# Side-chain changes in a nanobody against a Rotaria DUF4476 protein

A binder at this site had to cover small aliphatic side chains without stranding the carboxylates beside them away from water. The surface was mostly helical and belonged to a DUF4476 domain-containing protein from Rotaria. All structures and binding changes below were computed, and none was measured.

Target sequence: MNSMAFDSLVDSVNETGFSNDRVDIIKTTISAAGIVSPSQVAQLLDLIQFSDGKLEVAKWAFDYIHYYDRALYPSVVGKALPFSDAKAELNEHIRRY

Starting nanobody: QVQLVESGGGLVQPGGSLRLSCAASGFTFKILLANWYRQVPGQGLEWVTSIFIKGVALYADSVKGRFTVSRDNPKSTVSLQMNSLKPEDTGVYYCMAIVRRTSGGFHWGQGTQVTVSS

Modelled complex:
């Protein structure tokens, strides 16, 4: 995602109080931009309060990762997930690709 | 629940212009993010544009330079100015928003028809 779009997304998320709304804004914007980096996803996960929302976004965003960056996703994005079962579920999601 | 209402659709010739509007029904709400989508029969829903809370906008490549999204926060209104319209812009245009004073989720309008035909 270009830096202007990403900064605007972060600003919108920070103006949003409810975790569900943060997840919705993030998913919608990633879909609209059509591409996102693993490091951008990791930063966005840090703005989500709950593990379920973090995992939902992590699974959603993988479709929008450039092919050459997908190998980095478990290590970069997985570090932003707080629990081993969430990391395991992400790795299972990725394995299906 | 918040209801969004689109208006301003219609029939226009290629090269013409239309201005769509999207307003919250009833109370004034702070729009956190607003989007325009369009649907052509037989095709999926296509993202057209987004506008963020601070007024920065994103556009699909197919409309960049021709469409301008704007917001009027006091009126809780989002507008889409569509210039240099082409037949491929024909479709039902939907506004979708996330607003602060809701229980969450997306709020959609009913859609407004845009037809670009010679």
């Amino acid at each position: 995602m270009n830096s202007m779009a990403f900064d605007s997304l972060v600003d919108s998320v920070n103006e949003t109080g409810f975790s569900n709304d943060r997840v919705d804004i993030i998913k919608t914007t990633i879909s609209a931009a059509g591409i996102v980096s693993p490091s951008q996803v990791a930063q966005l996960l840090d703005l989500i309060q709950f593990s379920d929302g973090k995992l939902e976004v992590a699974k959603w965003a993988f479709d929008y990762i450039h092919y050459y960056d997908r190998a980095l996703y478990p290590s970069v994005v997985g570090k932003a997930l707080p629990f081993s079962d969430a990391k395991a579920e992400l790795n299972e999601h990725i394995r299906r690709y | 629940q918040v209801q969004l209402v689109e208006s301003g659709g219609g029939l226009v010739q290629p090269g013409g212009s239309l201005r769509l509007s999207c307003a919250a029904s009833g109370f004034t709400f702070k729009i956190l993010l607003a989007n325009w989508y369009r649907q052509v029969p037989g095709q999926g829903l296509e993202w057209v544009t987004s506008i963020f809370i601070k007024g920065v906008a994103l556009y699909a490549d197919s409309v960049k330079g021709r469409f301008t999204v704007s917001r009027d926060n006091p009126k809780s209104t989002v507008s889409l100015q569509m210039n240099s319209l082409k037949p491929e812009d024909t479709g039902v245009y939907y506004c979708m928003a996330i607003v602060r004073r809701t229980s969450g989720g997306f709020h959609w309008g009913q859609g407004t028809q845009v037809t670009v035909s010679s």

Residues were numbered sequentially along each chain, not by an antibody scheme. All mutations were in the nanobody, and each design was built on and compared with the best so far, the working design.

## CDR2 and its neighbouring loops

Design 1, F52M+L58F, was classified as enhancing predicted affinity. The starting nanobody had no reliable docked position. Now Met52 lay against target Ser8, Leu9 and Thr29, and Phe58 covered target Ala5, Thr29, Ala32 and Ala33. A flexible chain and a flat ring plausibly suited this shallow, largely nonpolar patch. This became the working design.

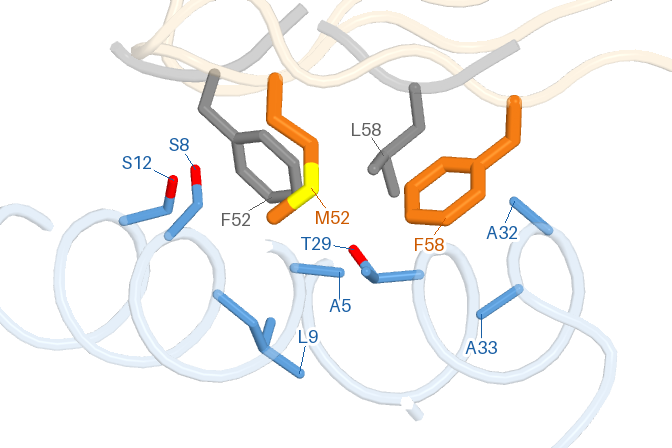
F52M+L58F near target Ala5, Ser8, Leu9, Thr29 and Ala32, with old side chains gray, new ones orange and target residues blue. Dashes in these pictures mark polar contacts in a single prediction; the discussion ignores those that don't recur across predictions.

The binder bearing F58L+F106P, design 2, was predicted to hold the target less well. Leu58 kept target Ala32 and Ala33 but lost Ala5 and Thr29. In CDR3, Pro106 only grazed target Asp24, on which the phenylalanine had rested. Either loss could have mattered.

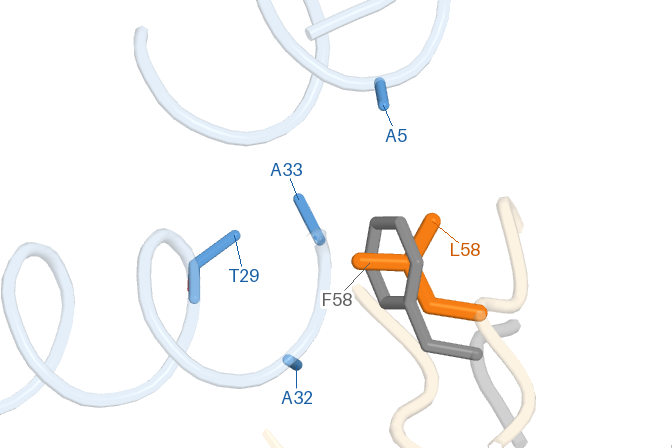
F58L with target Ala5, Thr29, Ala32 and Ala33.

In design 3, I53K+F106Y was about neutral for computed binding. Lys53 traded isoleucine's contact with target Ser12 for a salt bridge to Glu15, and Tyr106 stayed on target Asp24 while adding a hydrogen bond to Thr28. However, the nanobody's Arg100 lost its own bridge to Glu15, and its Lys54 left target Asp11. Gains and losses may have cancelled, and neither mutation was kept.

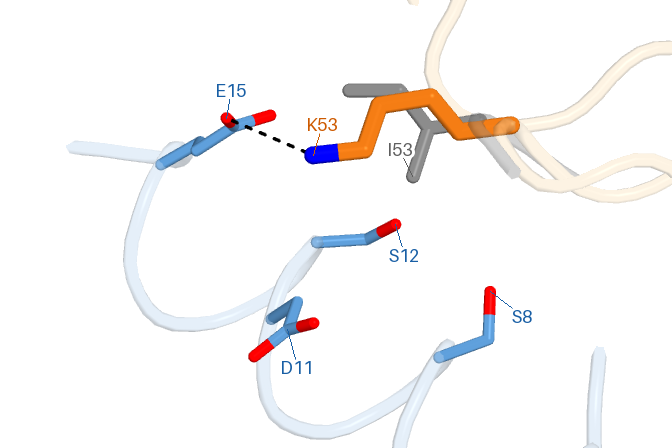
I53K with target Ser8, Asp11, Ser12 and Glu15.

The V56L+G104T change in design 4 seemed to hurt predicted binding badly, leaving no dependable complex. Val56 had nestled against target Met4, Ala5 and Ser8, while Gly104 had brushed target Phe18 and Asp21. Either larger residue might have crowded the interface.

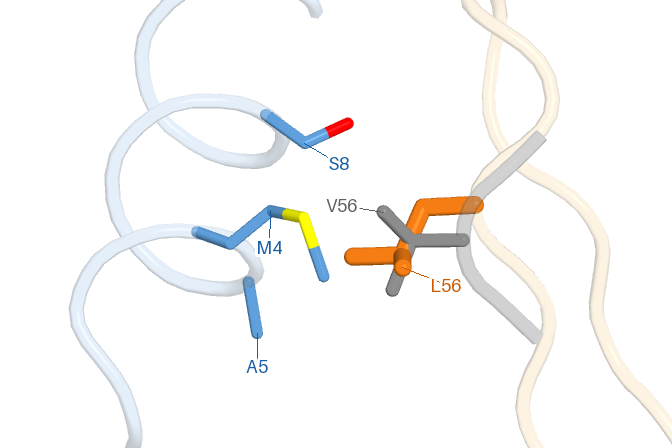
V56L with target Met4, Ala5 and Ser8.

## CDR1 and CDR3

In design 5, L33D+S103D lowered modelled binding sharply, and docking again became uncertain. Leu33 had packed against target Thr28, and Ser103 had skimmed target Phe18. Two new carboxylates probably suited an acidic surface poorly, especially with one replacing a hydrophobic contact.

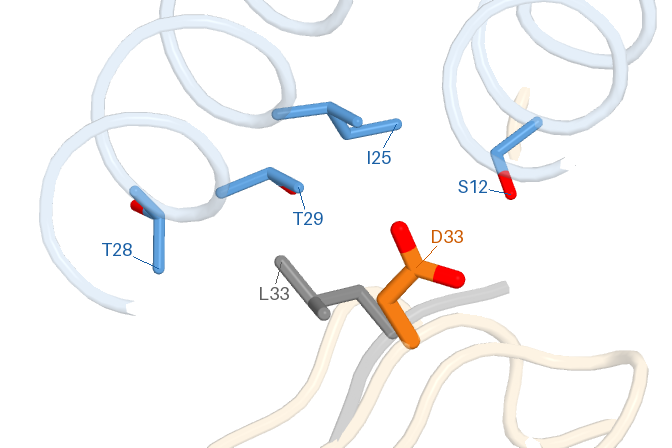
L33D laid onto the earlier design's pose, with target Ser12, Ile25, Thr28 and Thr29.

Design 6, N35L+R101I, was classed as reducing predicted affinity. Leu35 gave up asparagine's faint contact with target Thr28, although the nanobody's Phe106 gained one there. Neither residue at position 101 touched the target consistently. These contacts did not explain the decline.

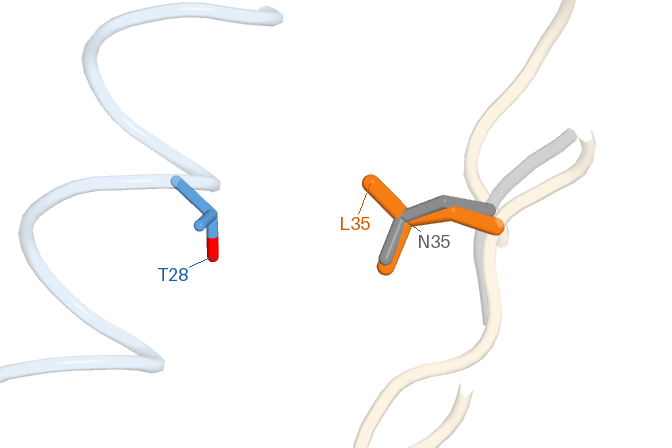
N35L with target Thr28.

## CDR2 positions 52 and 58

With M52F alone, design 7 was predicted to bind far worse than the working design. Methionine had fitted against target Ser8, Leu9 and Thr29, whereas the phenylalanine variant had no convincing pose. The rigid ring was apparently hard to accommodate in this version of the nanobody.

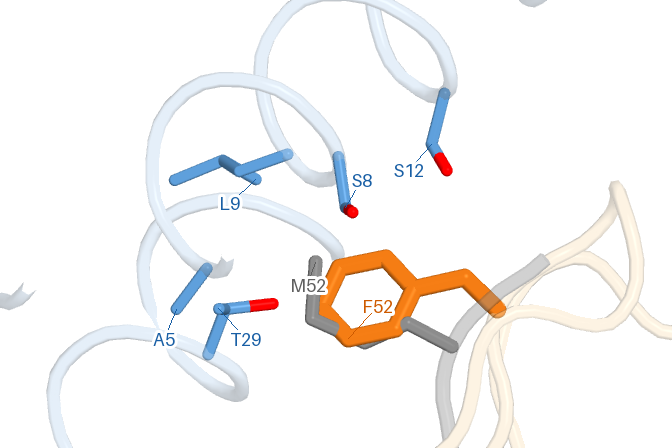
M52F with target Ala5, Ser8, Leu9, Ser12 and Thr29.

F58L alone, design 8, was a large loss for computed binding. Without the ring over target Ala5, Thr29, Ala32 and Ala33, the complex was no longer well defined. Both mutations of design 1 thus seemed necessary at this stage, although design 2 had kept a pose with Leu58.

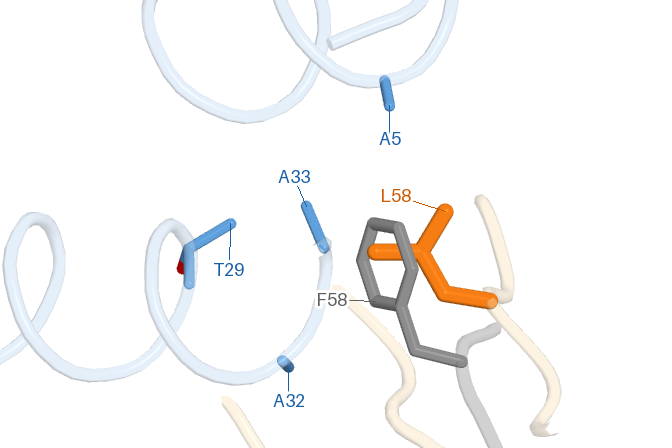
F58L with target Ala5, Thr29, Ala32 and Ala33.

## CDR3 and the acidic patch

The F106K change in design 9 appeared to help predicted binding greatly. Lysine lay against target Asp24, as phenylalanine had, and no salt bridge was assigned. A positive charge near that carboxylate was a plausible advantage, though the contacts alone did not show it. Lys106 entered the working design.

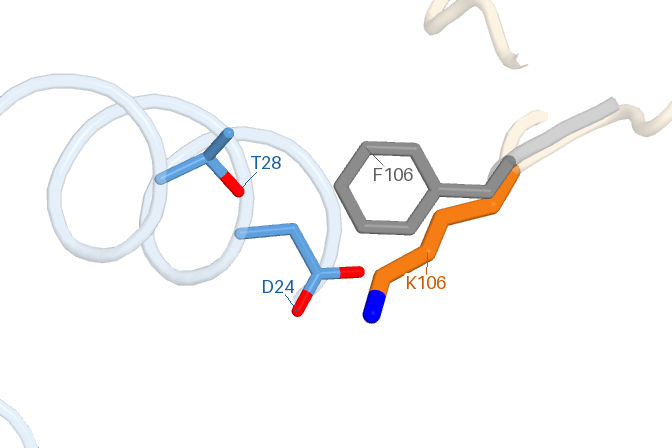
F106K with target Asp24 and Thr28.

In design 10, G105Y lowered modelled binding steeply. The glycine backbone had hydrogen-bonded to target Asp21, which tyrosine scarcely reached. The nanobody's Leu32 also lost its backbone bond to target Ser12, and its Ile98 left Asp21, while Met52 gained target Ala5. The bulky ring probably shifted the loop and its neighbours.

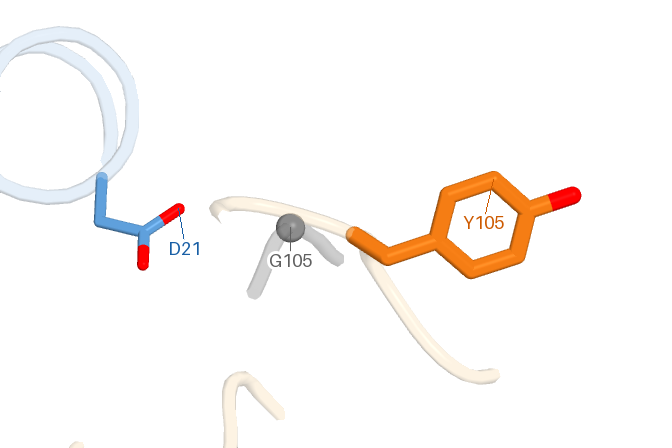
G105Y with target Asp21.

Design 11, R100H, was classified as weakening predicted affinity. Arginine had formed a salt bridge with target Glu15, and histidine made only glancing contact. Being shorter and mostly uncharged at neutral pH, it was presumably a poor partner for the carboxylate.

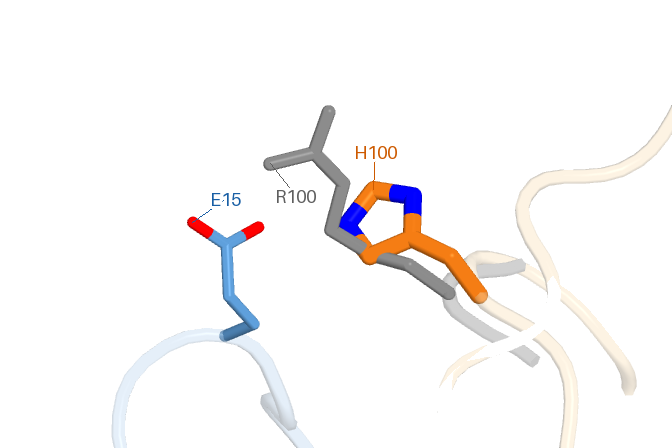
R100H with target Glu15.

## Hydrophobic contacts across the three loops

Design 12, bearing I53V+F58L, was predicted to bind better. Val53 kept isoleucine's contacts with target Ser12 and Glu15, added Asp11, and made a backbone hydrogen bond to Ser12. Leu58 held target Ala32 and Ala33 but released Ala5. Elsewhere the nanobody's Leu33 gained target Ile25, while Met52 lost target Thr29 and Val56 lost target Ala5. The smaller valine may have let the loop settle closer, but it was never tested alone. Both mutations were carried forward, including one that had been costly in design 8.

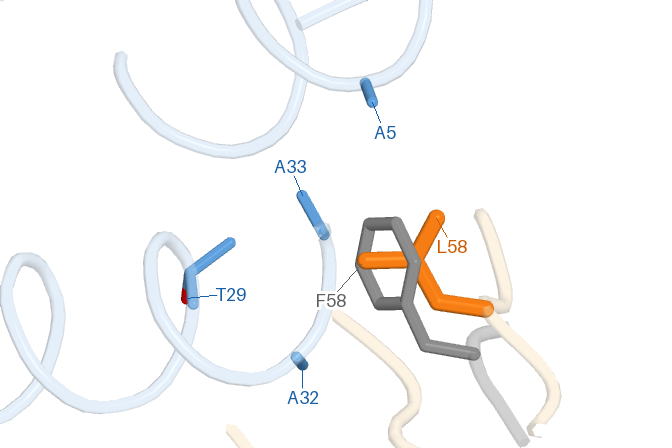
F58L with target Ala5, Thr29, Ala32 and Ala33.

L33F, design 13, was a heavy loss for computed binding. Phenylalanine met target Ile25 and Thr28 just as leucine had, but the nanobody's Leu32 lost Ile25. The ring may have displaced its neighbour without adding anything.

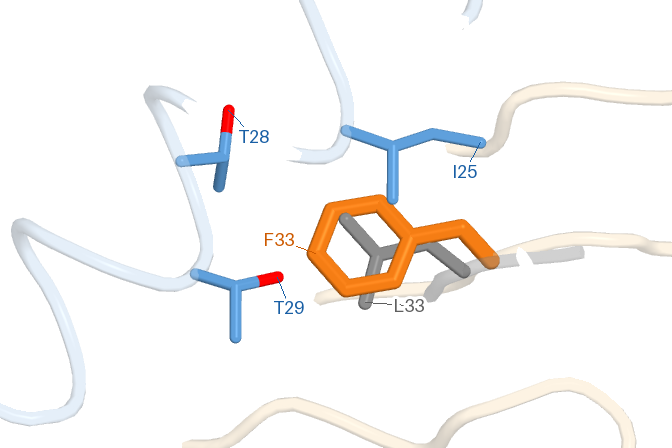
L33F with target Ile25, Thr28 and Thr29.

The I98L+T102S change in design 14 seemed to hurt modelled binding severely. Leu98 retained target Asp24 and Ile25 but not Asp21, and Ser102 lost threonine's light touch on target Phe18. In CDR1, Leu32 lost its bond to target Ser12 and its contact with Glu15, and Leu33 left target Ile25. Small changes of shape in CDR3 thus appeared to spread to another loop.

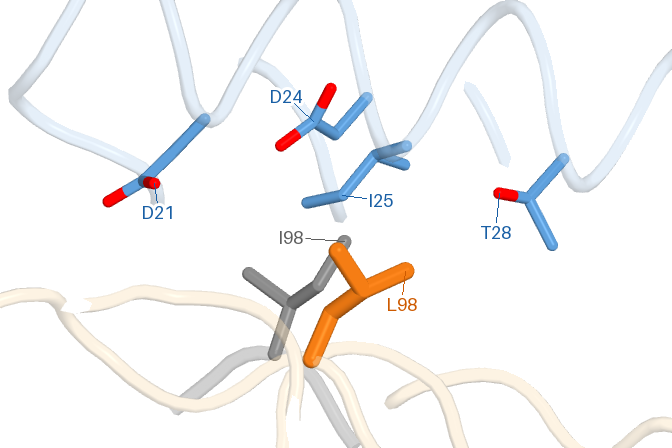
I98L with target Asp21, Asp24, Ile25 and Thr28.

In design 15, L58M+S103I lowered predicted binding substantially. Met58 contacted target Ala32 and Ala33 as leucine had, and Ile103 lost only serine's marginal contact with target Phe18. So small a difference did not account for the drop.

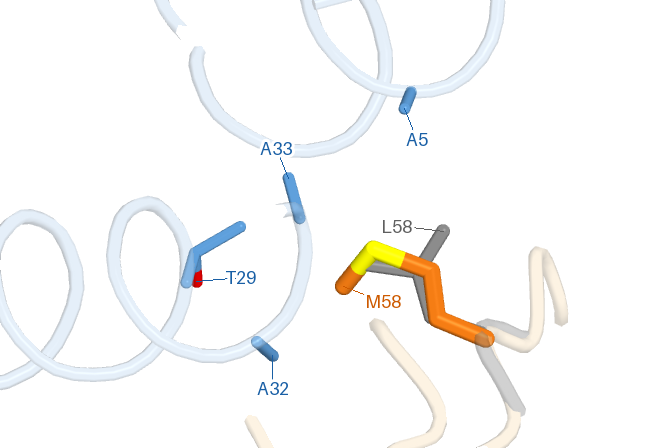
L58M with target Ala5, Thr29, Ala32 and Ala33.

Design 16, M52F+R101G, was classed as enhancing predicted affinity. Phe52 kept methionine's contacts with target Ser8 and Leu9 and exchanged Ala5 for Thr29, while the nanobody's Leu58 moved from target Ala32 and Ala33 to Ala5. Position 101 had no persistent contact before or after, so any effect of glycine was probably indirect. The contrast with design 7 suggested that the ring's fit depended on the rest of the nanobody. This pair joined the working design.

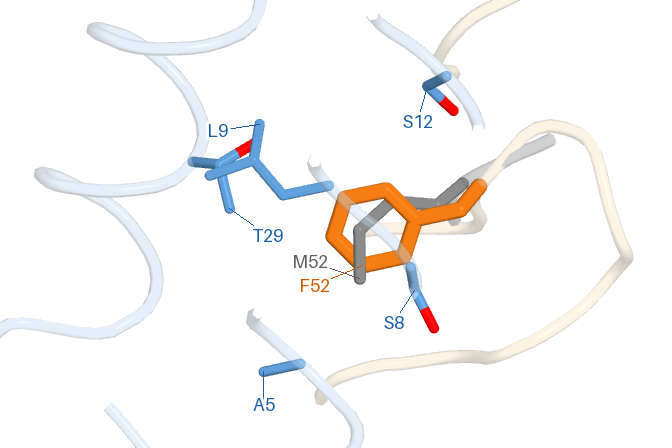
M52F with target Ala5, Ser8, Leu9, Ser12 and Thr29.

The binder with L33R+V56I, design 17, was expected to bind far more weakly and could not be placed reliably. Leu33 had packed on target Ile25 and Thr28, and Val56 on target Met4 and Ser8. Burying arginine's charge or enlarging position 56 could each have been responsible.

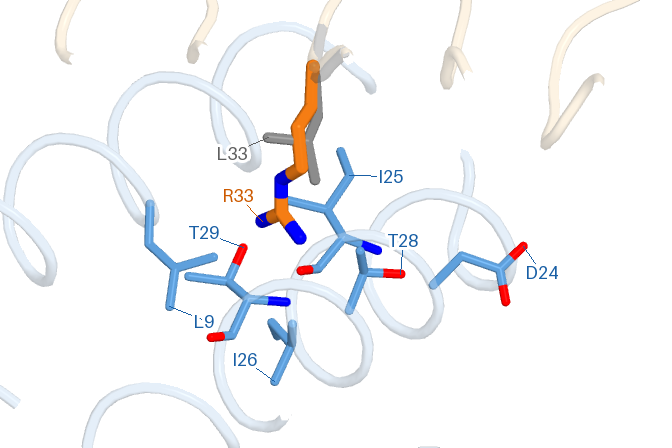
L33R laid onto the earlier design's pose, with target Leu9, Asp24, Ile25, Thr28 and Thr29.

L32F, design 18, was a major loss for computed binding. Phe32 preserved the backbone bond to target Ser12 and the contacts with Glu15 and Thr16, but lost Ile25. The nanobody's Arg100 also lost a hydrogen bond to the Glu15 backbone. Leucine's branched shape apparently fitted here better than a flat ring.

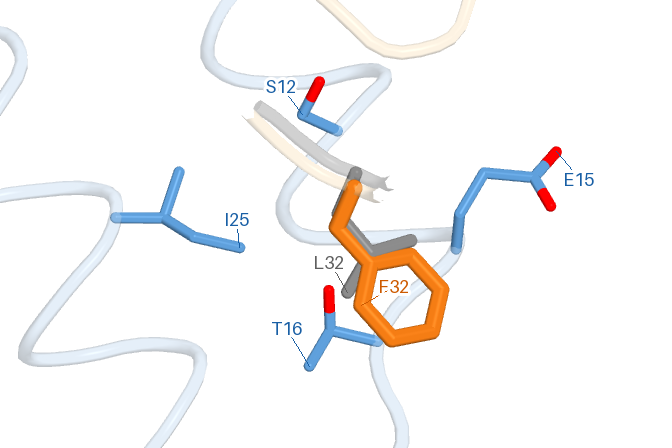
L32F with target Ser12, Glu15, Thr16 and Ile25.

The I98T+G104V change in design 19 seemed very harmful to predicted binding. Thr98 kept target Ile25 and swapped Asp24 for Asp21, which Val104 grazed where glycine had made no stable contact. Reduced hydrophobic cover or a stiffer loop could have contributed.

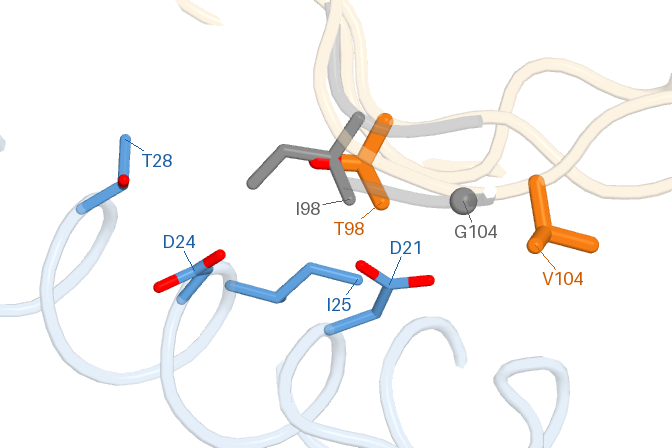
I98T with target Asp21, Asp24, Ile25 and Thr28.

## The interface as a whole

Design 16 was the best overall, with a confidently modelled interface and far better predicted binding than the start. Because positions 52 and 58 had reverted, it differed from the start only by I53V+R101G+F106K.

Final nanobody: QVQLVESGGGLVQPGGSLRLSCAASGFTFKILLANWYRQVPGQGLEWVTSIFVKGVALYADSVKGRFTVSRDNPKSTVSLQMNSLKPEDTGVYYCMAIVRGTSGGKHWGQGTQVTVSS

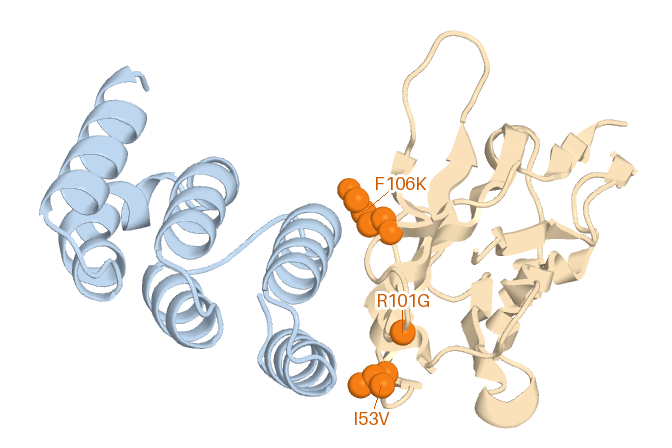
The final complex, with the target pale blue, the nanobody pale orange and side chains that differ from the start as orange spheres.

The predictions favored a closely fitted hydrophobic core. The nanobody's Leu32, Leu33 and Ile98 converged on target Ile25, while its Phe52, Val56 and Leu58 covered the patch around target Met4, Ala5, Ser8 and Leu9. Framework Trp47 rested on target Ala32, and the backbones of nanobody Leu32 and Val53 both bonded to target Ser12. Positions 52 and 58 took either aromatic or flexible nonpolar residues, depending on the surrounding sequence.

Around that core, the predictions favored long basic side chains facing target carboxylates: Lys30 and Arg100 at Glu15, Lys54 at Asp11, and Lys106 at Asp24. They disfavored phenylalanine at nanobody positions 32 and 33, tyrosine in place of Gly105, and histidine in place of Arg100. Charge at position 33, larger residues at 56 or 104, and replacement of Ile98 also accompanied large predicted losses, although each was tested only alongside a second mutation.